# Nanobody substitutions against a CheB-type methylesterase domain

A phenylalanine in a surface loop, with proline and methionine nearby, marks this site on the target, the CheB-type methylesterase domain of Pseudomonas fluorescens protein-glutamate methylesterase/protein-glutamine glutaminase 2. All structures and binding effects here are computed predictions, not measurements.

Target: PAPKRKAYKLVAIGTSTGGPVALQRVLTQLPANFPAPIVLIQHMPAAFTKAFAERLDKLCRISVKEAEDGDILRPGLALLAPGGKQMMVDGRGAVKILPGDERLNYKPCVDITFGSAAKSYSDKVLAVVLTGMGADGREGARLLKQGGSAVWAQDEASCVIYGMPMAIVKANLADAVYSLDDIGRHLVE

Starting nanobody: QVQLVESGGGMVQPGGSLRLSCAASGFTISKHWMSWVRRAPGKGPEWVSTIFGDDGSTSYADSVKGRFTISRDNAKNTLYLQMNSLKPEDTALYYCATDEQGEDGIKVHWGQGTQVTVSS

Folding the sequences together gives this model.
Amino acid sequence: PAPKRKAYKLVAIGTSTGGPVALQRVLTQLPANFPAPIVLIQHMPAAFTKAFAERLDKLCRISVKEAEDGDILRPGLALLAPGGKQMMVDGRGAVKILPGDERLNYKPCVDITFGSAAKSYSDKVLAVVLTGMGADGREGARLLKQGGSAVWAQDEASCVIYGMPMAIVKANLADAVYSLDDIGRHLVE
Amino acid sequence: QVQLVESGGGMVQPGGSLRLSCAASGFTISKHWMSWVRRAPGKGPEWVSTIFGDDGSTSYADSVKGRFTISRDNAKNTLYLQMNSLKPEDTALYYCATDEQGEDGIKVHWGQGTQVTVSS
Repeated sequence: PAPKRKAYKLVAIGTSTGGPVALQRVLTQLPANFPAPIVLIQHMPAAFTKAFAERLDKLCRISVKEAEDGDILRPGLALLAPGGKQMMVDGRGAVKILPGDERLNYKPCVDITFGSAAKSYSDKVLAVVLTGMGADGREGARLLKQGGSAVWAQDEASCVIYGMPMAIVKANLADAVYSLDDIGRHLVE
Repeated sequence: QVQLVESGGGMVQPGGSLRLSCAASGFTISKHWMSWVRRAPGKGPEWVSTIFGDDGSTSYADSVKGRFTISRDNAKNTLYLQMNSLKPEDTALYYCATDEQGEDGIKVHWGQGTQVTVSS
């Protein structure tokens, strides 16, 4: 039997247009004992992020909550970045929630979280980029790859909008490209 | 064109009740996520409650659980917030919001807000 994927200390997932359905499809496949903490960055305003986290928590076997400043990363827990703010992972196994920067187009921004993960977790991150318009996540993914971490992208056929995953693929950053329905299975294997 | 118009706010004593309405036009509320968000004086926006368009399920902020009820009347295309056991801390401008899945993720349309004041 294939060994469990125990090399990663953090899974980071970035999404935009089509992301709520995509995240639900991926996260509902994960067992309660999924061995890595998860951070989720969905382009979504403050009016909806906490409700979405609570919905995912009800549907999933893992726990899901909207991240609060200082929340601890732990296996079986997914932290969703709050709308209107930024989420960074720190080198001490926690997240830091910061106000949004007007220079950035997105709050939350995938590149911010991925970049912080690259700094804090070296080669121990699996980053997954799902459906979304634009290229948020590409620069953070580049930093992750430079540090030796892995990056996966959703395939074109399963995307609502093949923008963010395409940006990953065209930059030669993807270690794997999977259909949406296969990503959860690969995360568990 | 999406429009949201809140009403039903007012002044009420602690322990009182109010029912807020959000009349929607330009889209069908039963197909959308709908939220109530409030902004107290000197504070940023605080999420209050959401009803999900696809399955009708609801979620509430801890500060309002058991006291507030979100509901909708799909025939009237109107969202409601029943507020009971009101506290001075509930004083705020209350907005309804609807999702719109846009190119850059989920965007929100807001109403103008309706003022709720809880004071002796």

Numbering is sequential along each chain rather than by an antibody scheme. Each round alters the baseline, the best design so far, and a substitution is carried forward only where stated.

## Round 1: Q101K

Q101, in the binder's CDR3 loop, rests against target T17. What is the predicted net effect of lysine here?

Result: A large net loss, with no reliable binding pose. The new charge may be unwelcome beside this uncharged stretch of target loop.

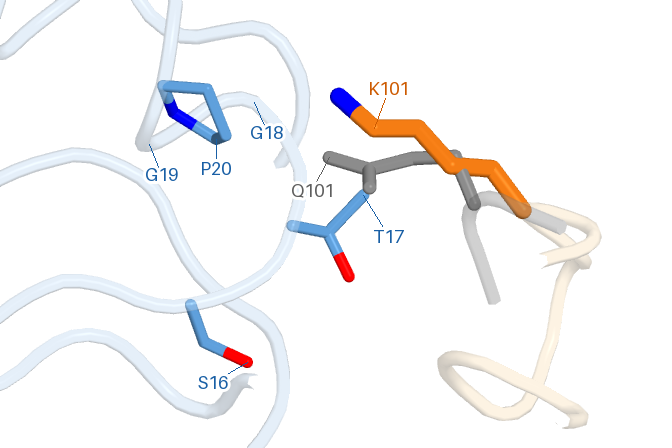
Q101K overlaid on the earlier pose near target S16 to P20, with the old side chain gray, the new one orange and target residues blue. In every panel, a dashed line is a polar contact in that particular model; the text follows the consensus of the predictions, so the two can differ.

## Round 2: I106F

CDR3's I106 touches target P20, M44, P45 and F48 and shares a backbone hydrogen bond with H43. Does the phenylalanine variant retain, exceed or fall short of the baseline's predicted binding?

Result: It roughly retains it. The pose changes, and the ring touches only target P20 and M44, suggesting that the binder moves to accommodate the bulk.

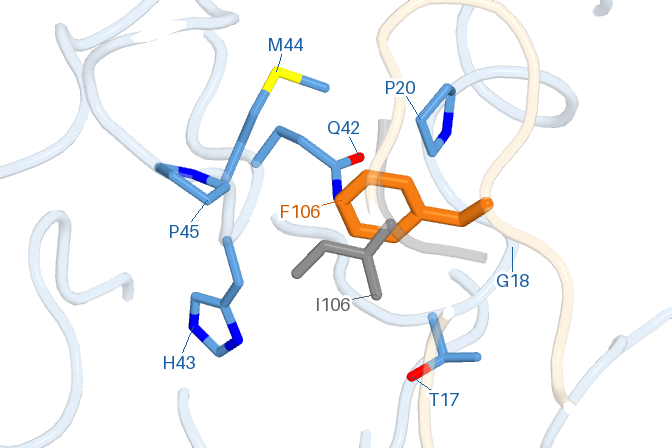
I106F near target P20, H43, M44 and P45, with the old binder overlaid on the new pose.

## Round 3: D99I

CDR3's D99 lies against target F48. How does isoleucine change modelled binding?

Result: It leaves binding about as is. I99 also reaches target P45, and binder Q101 gains a hydrogen bond to the target's G18 backbone. Other CDR3 residues lose hydrogen bonds to target S16 and T17 and contact with Y106, perhaps cancelling the gains.

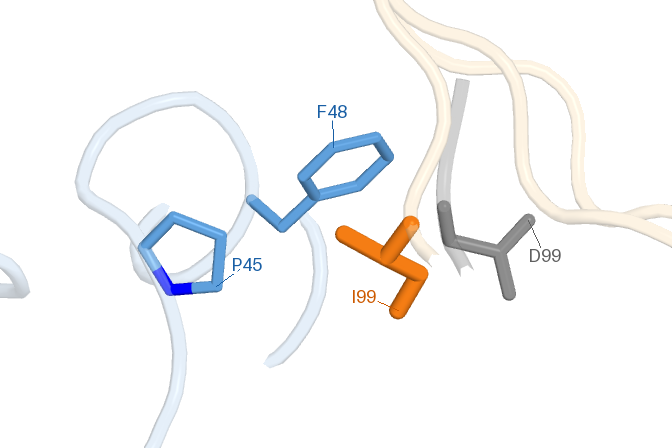
D99I beside target P45 and F48.

## Round 4: W33V

CDR1's W33 nestles among target P20, M44, F48 and F52. Is predicted binding worse or better with valine?

Result: Far worse. No dependable pose emerges, probably because valine is too small to span this hydrophobic patch.

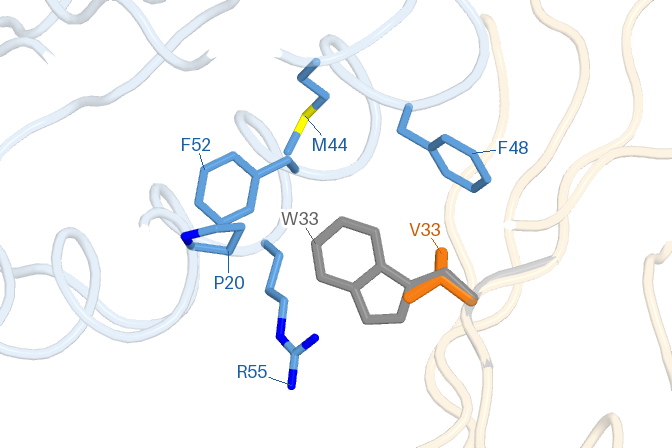
W33V overlaid on the earlier pose near target P20, M44, F48 and F52.

## Round 5: V108Y

CDR3's V108 contacts target P45 and F48. Tyrosine here: keep or toss?

Result: Either, since predicted binding hardly moves; the baseline stands. Tyrosine adds target M44, and binder A97 meets target F48. However, binder W33 loses target M44, and binder Q101 and G102 release target T17, plausibly an even trade.

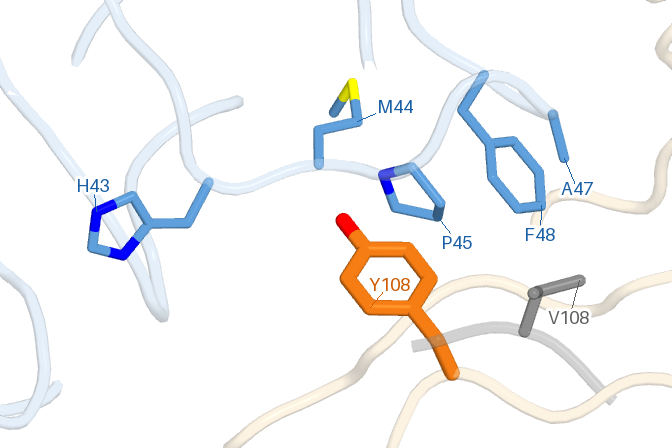
V108Y beside target M44, P45 and F48.

## Round 6: E103D

CDR3's E103 touches target M133, and its backbone hydrogen-bonds to target T17. What net effect is computed for aspartate?

Result: A large net loss, leaving the pose uncertain. The charge is unchanged, so glutamate's reach or backbone preferences may matter.

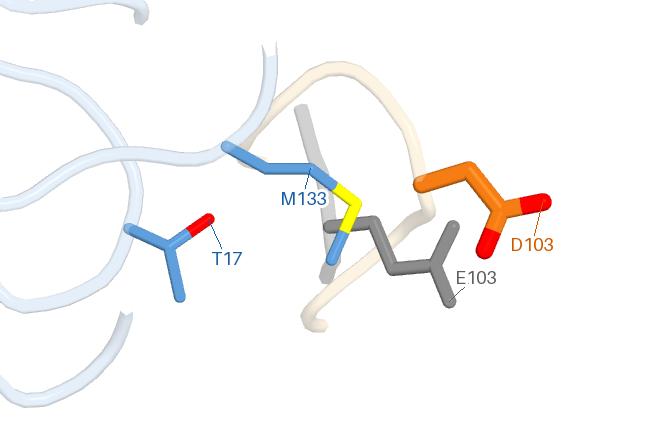
E103D with target T17 and M133.

## Round 7: G102Y

The backbone of CDR3's G102 hydrogen-bonds to target T17. With tyrosine, does predicted binding match, exceed or fall short of the baseline's?

Result: It falls far short, and the binder cannot be placed reliably. A bulky ring may disturb the loop's shape.

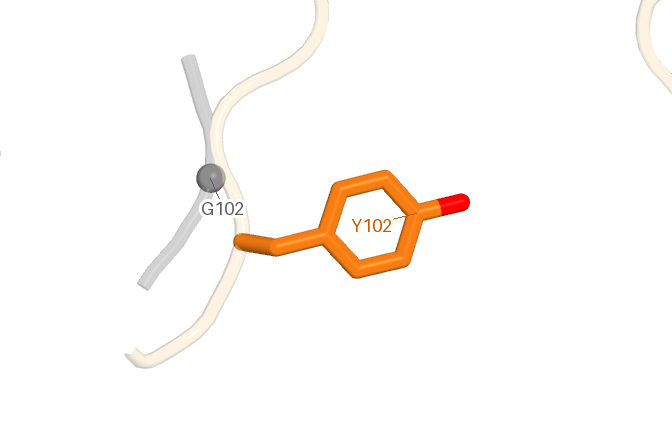
G102Y, with no target residue near enough to draw.

## Round 8: D54K

CDR2's D54 forms a salt bridge with target R55. How is lysine expected to change binding?

Result: It erodes predicted binding severely, with no convincing pose. Reversing the charge probably turns attraction into repulsion.

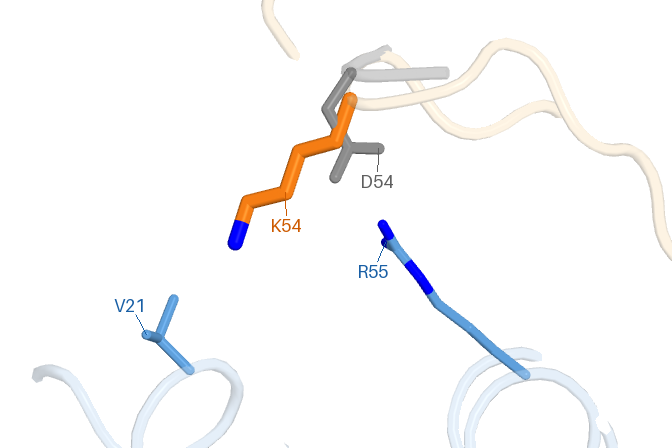
D54K overlaid on the earlier pose near target V21 and R55.

## Round 9: S35T

CDR1's S35 touches target A47 and F48 and hydrogen-bonds to the A47 backbone. Is modelled binding worse or better with threonine?

Result: Much worse. T35 keeps only target F48, and other binder residues lose interactions with target E54 and T17. The added methyl group likely crowds a tight spot.

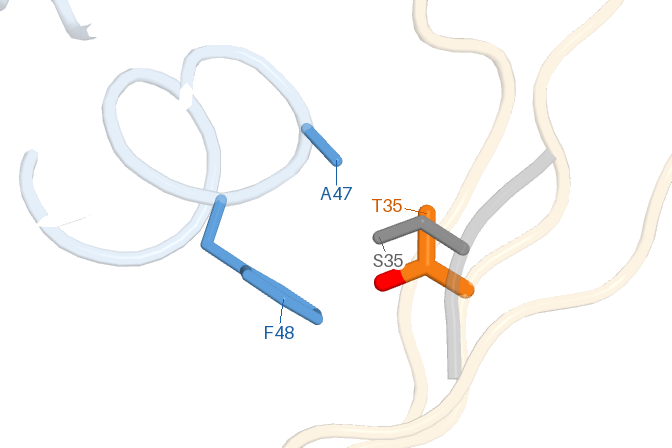
S35T beside target A47 and F48.

## Round 10: D99L

CDR3's D99 sets a charged side chain against target F48. Leucine here: keep or toss?

Result: Keep; predicted binding improves, and D99L enters the baseline. L99 touches target P45 and F48, and binder Q101 hydrogen-bonds to the target's G18 backbone, while some CDR3 contacts with target T17 and Y106 disappear. Leucine's shape may suit this nonpolar surface, though the contacts do not explain its advantage over isoleucine.

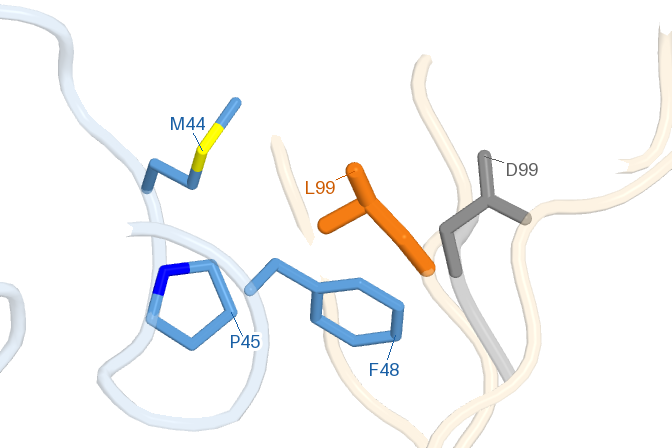
D99L beside target M44, P45 and F48.

## Round 11: D55Y

CDR2's D55 also makes a salt bridge with target R55. What is the predicted net effect of tyrosine?

Result: A large net loss. The pose shifts, and the tyrosine meets target R103 instead. The lost salt bridge probably helps orient the binder.

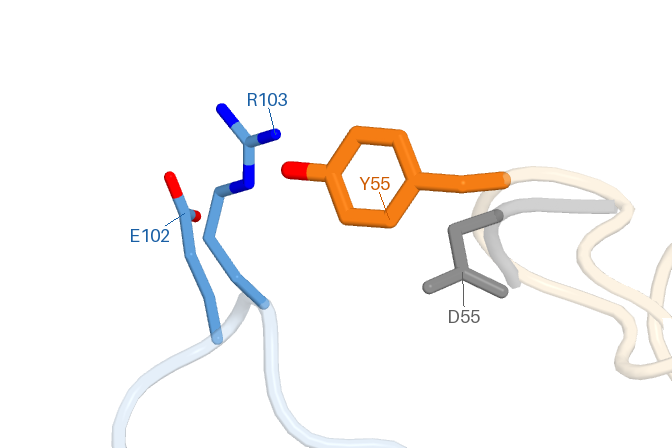
D55Y near target E102 and R103, with the old binder overlaid on the new pose.

## Round 12: G102Q

In this baseline, CDR3's G102 only grazes target T17. Does the glutamine variant retain, exceed or fall short of the baseline's computed binding?

Result: It roughly retains it. Q102 makes a backbone hydrogen bond to target T17. Glycine thus seems dispensable here, and a flexible side chain may fit more easily than tyrosine, though the baselines differ.

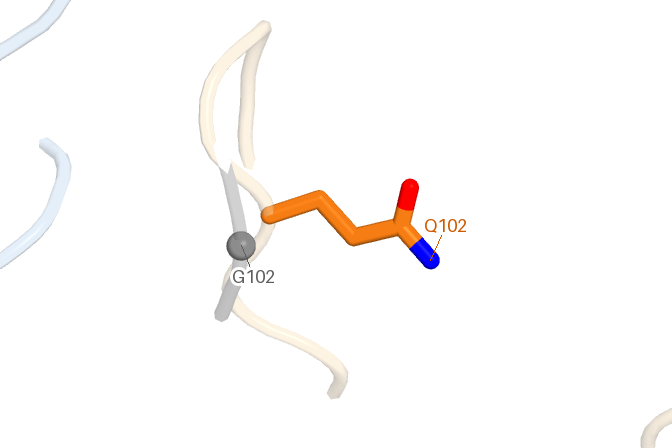
G102Q, with no target residue within drawing range.

## Round 13: L99N

CDR3's L99 covers target P45 and F48. How does asparagine change modelled binding?

Result: It erodes it. N99 loses target P45, and binder Q101 loses its bond to target G18, although binder V108 gains target F48. Like aspartate, polar asparagine seems less suited to this surface than leucine.

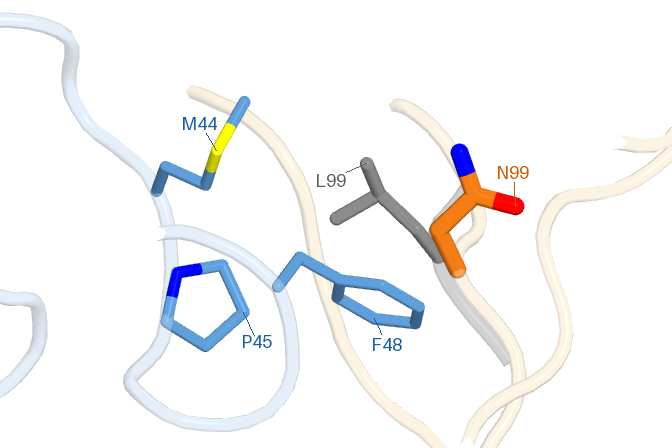
L99N beside target M44, P45 and F48.

## Round 14: V108L

In the baseline, CDR3's V108 touches only target P45. Is predicted binding worse or better with leucine?

Result: Worse. Yet L108 adds target F48, binder W47 gains target A47, and binder Q101 gains target T17. These contacts do not explain the loss.

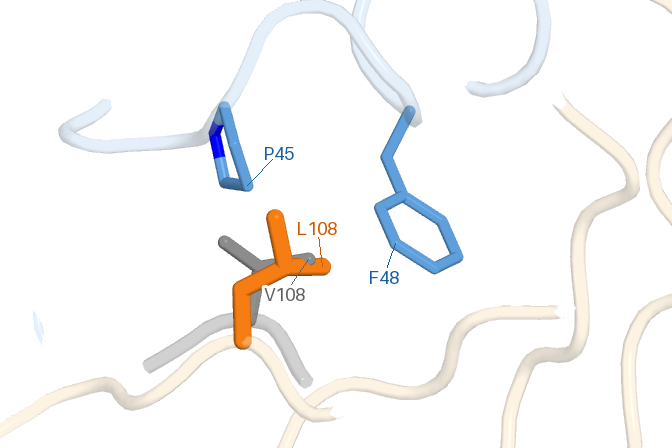
V108L beside target P45 and F48.

## Round 15: S59A

CDR2's S59 touches target A51 and hydrogen-bonds to target E54. Alanine here: keep or toss?

Result: Either, as predicted binding is essentially unaffected; serine stays. Alanine keeps target A51 but loses the hydrogen bond, which apparently contributes little.

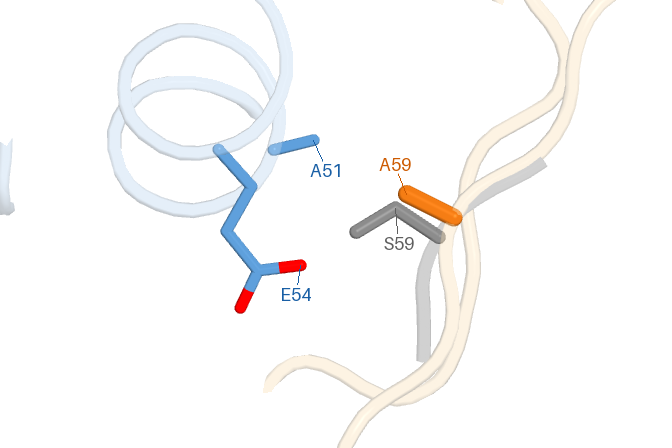
S59A beside target A51 and E54.

## Round 16: V108D

CDR3's V108 offers a nonpolar side chain to target P45. What net effect is computed for aspartate?

Result: A net gain, so V108D is carried forward. D108 still touches target P45, and binder A97 now meets target F48. That contact also appears with tyrosine, without a net benefit, and aspartate forms no salt bridge to the target, so the cause is unclear.

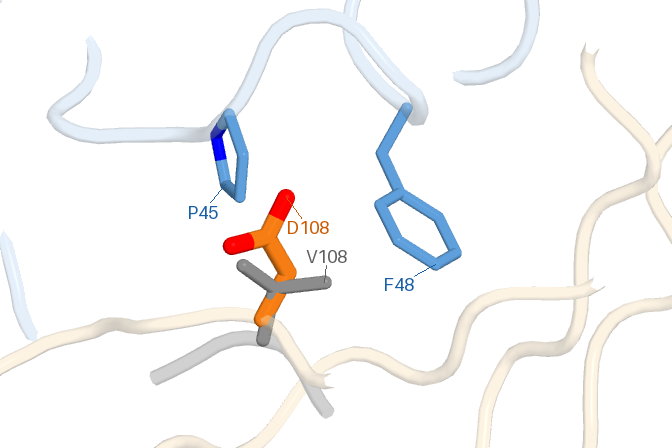
V108D beside target P45 and F48.

## D99L+V108D

The best design overall is D99L+V108D. It is predicted to bind far better than the start, and its interface is modelled with confidence.

Final nanobody: QVQLVESGGGMVQPGGSLRLSCAASGFTISKHWMSWVRRAPGKGPEWVSTIFGDDGSTSYADSVKGRFTISRDNAKNTLYLQMNSLKPEDTALYYCATLEQGEDGIKDHWGQGTQVTVSS

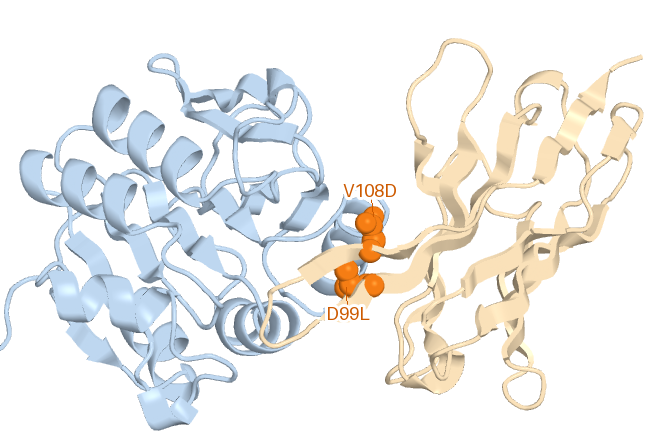
The final complex, with the target pale blue, the binder pale orange and the D99L+V108D side chains as orange spheres.

## What this target wants

The predictions favor hydrophobic cover around target F48: a large aromatic at binder position 33, and leucine in particular at 99. They also favor a small serine at 35 bonding to the target's A47 backbone, and aspartates at 54 and 55 paired with target R55. Along CDR3, they prefer glutamine to lysine at 101, glutamate to aspartate at 103, and aspartate to valine or leucine at 108. Binder positions 59 and 106 tolerate the one substitution tried at each.

The predictions argue against shrinking binder W33, branching S35, replacing either CDR2 salt bridge partner, or putting tyrosine at 102. Extra contacts alone do not ensure better predicted binding.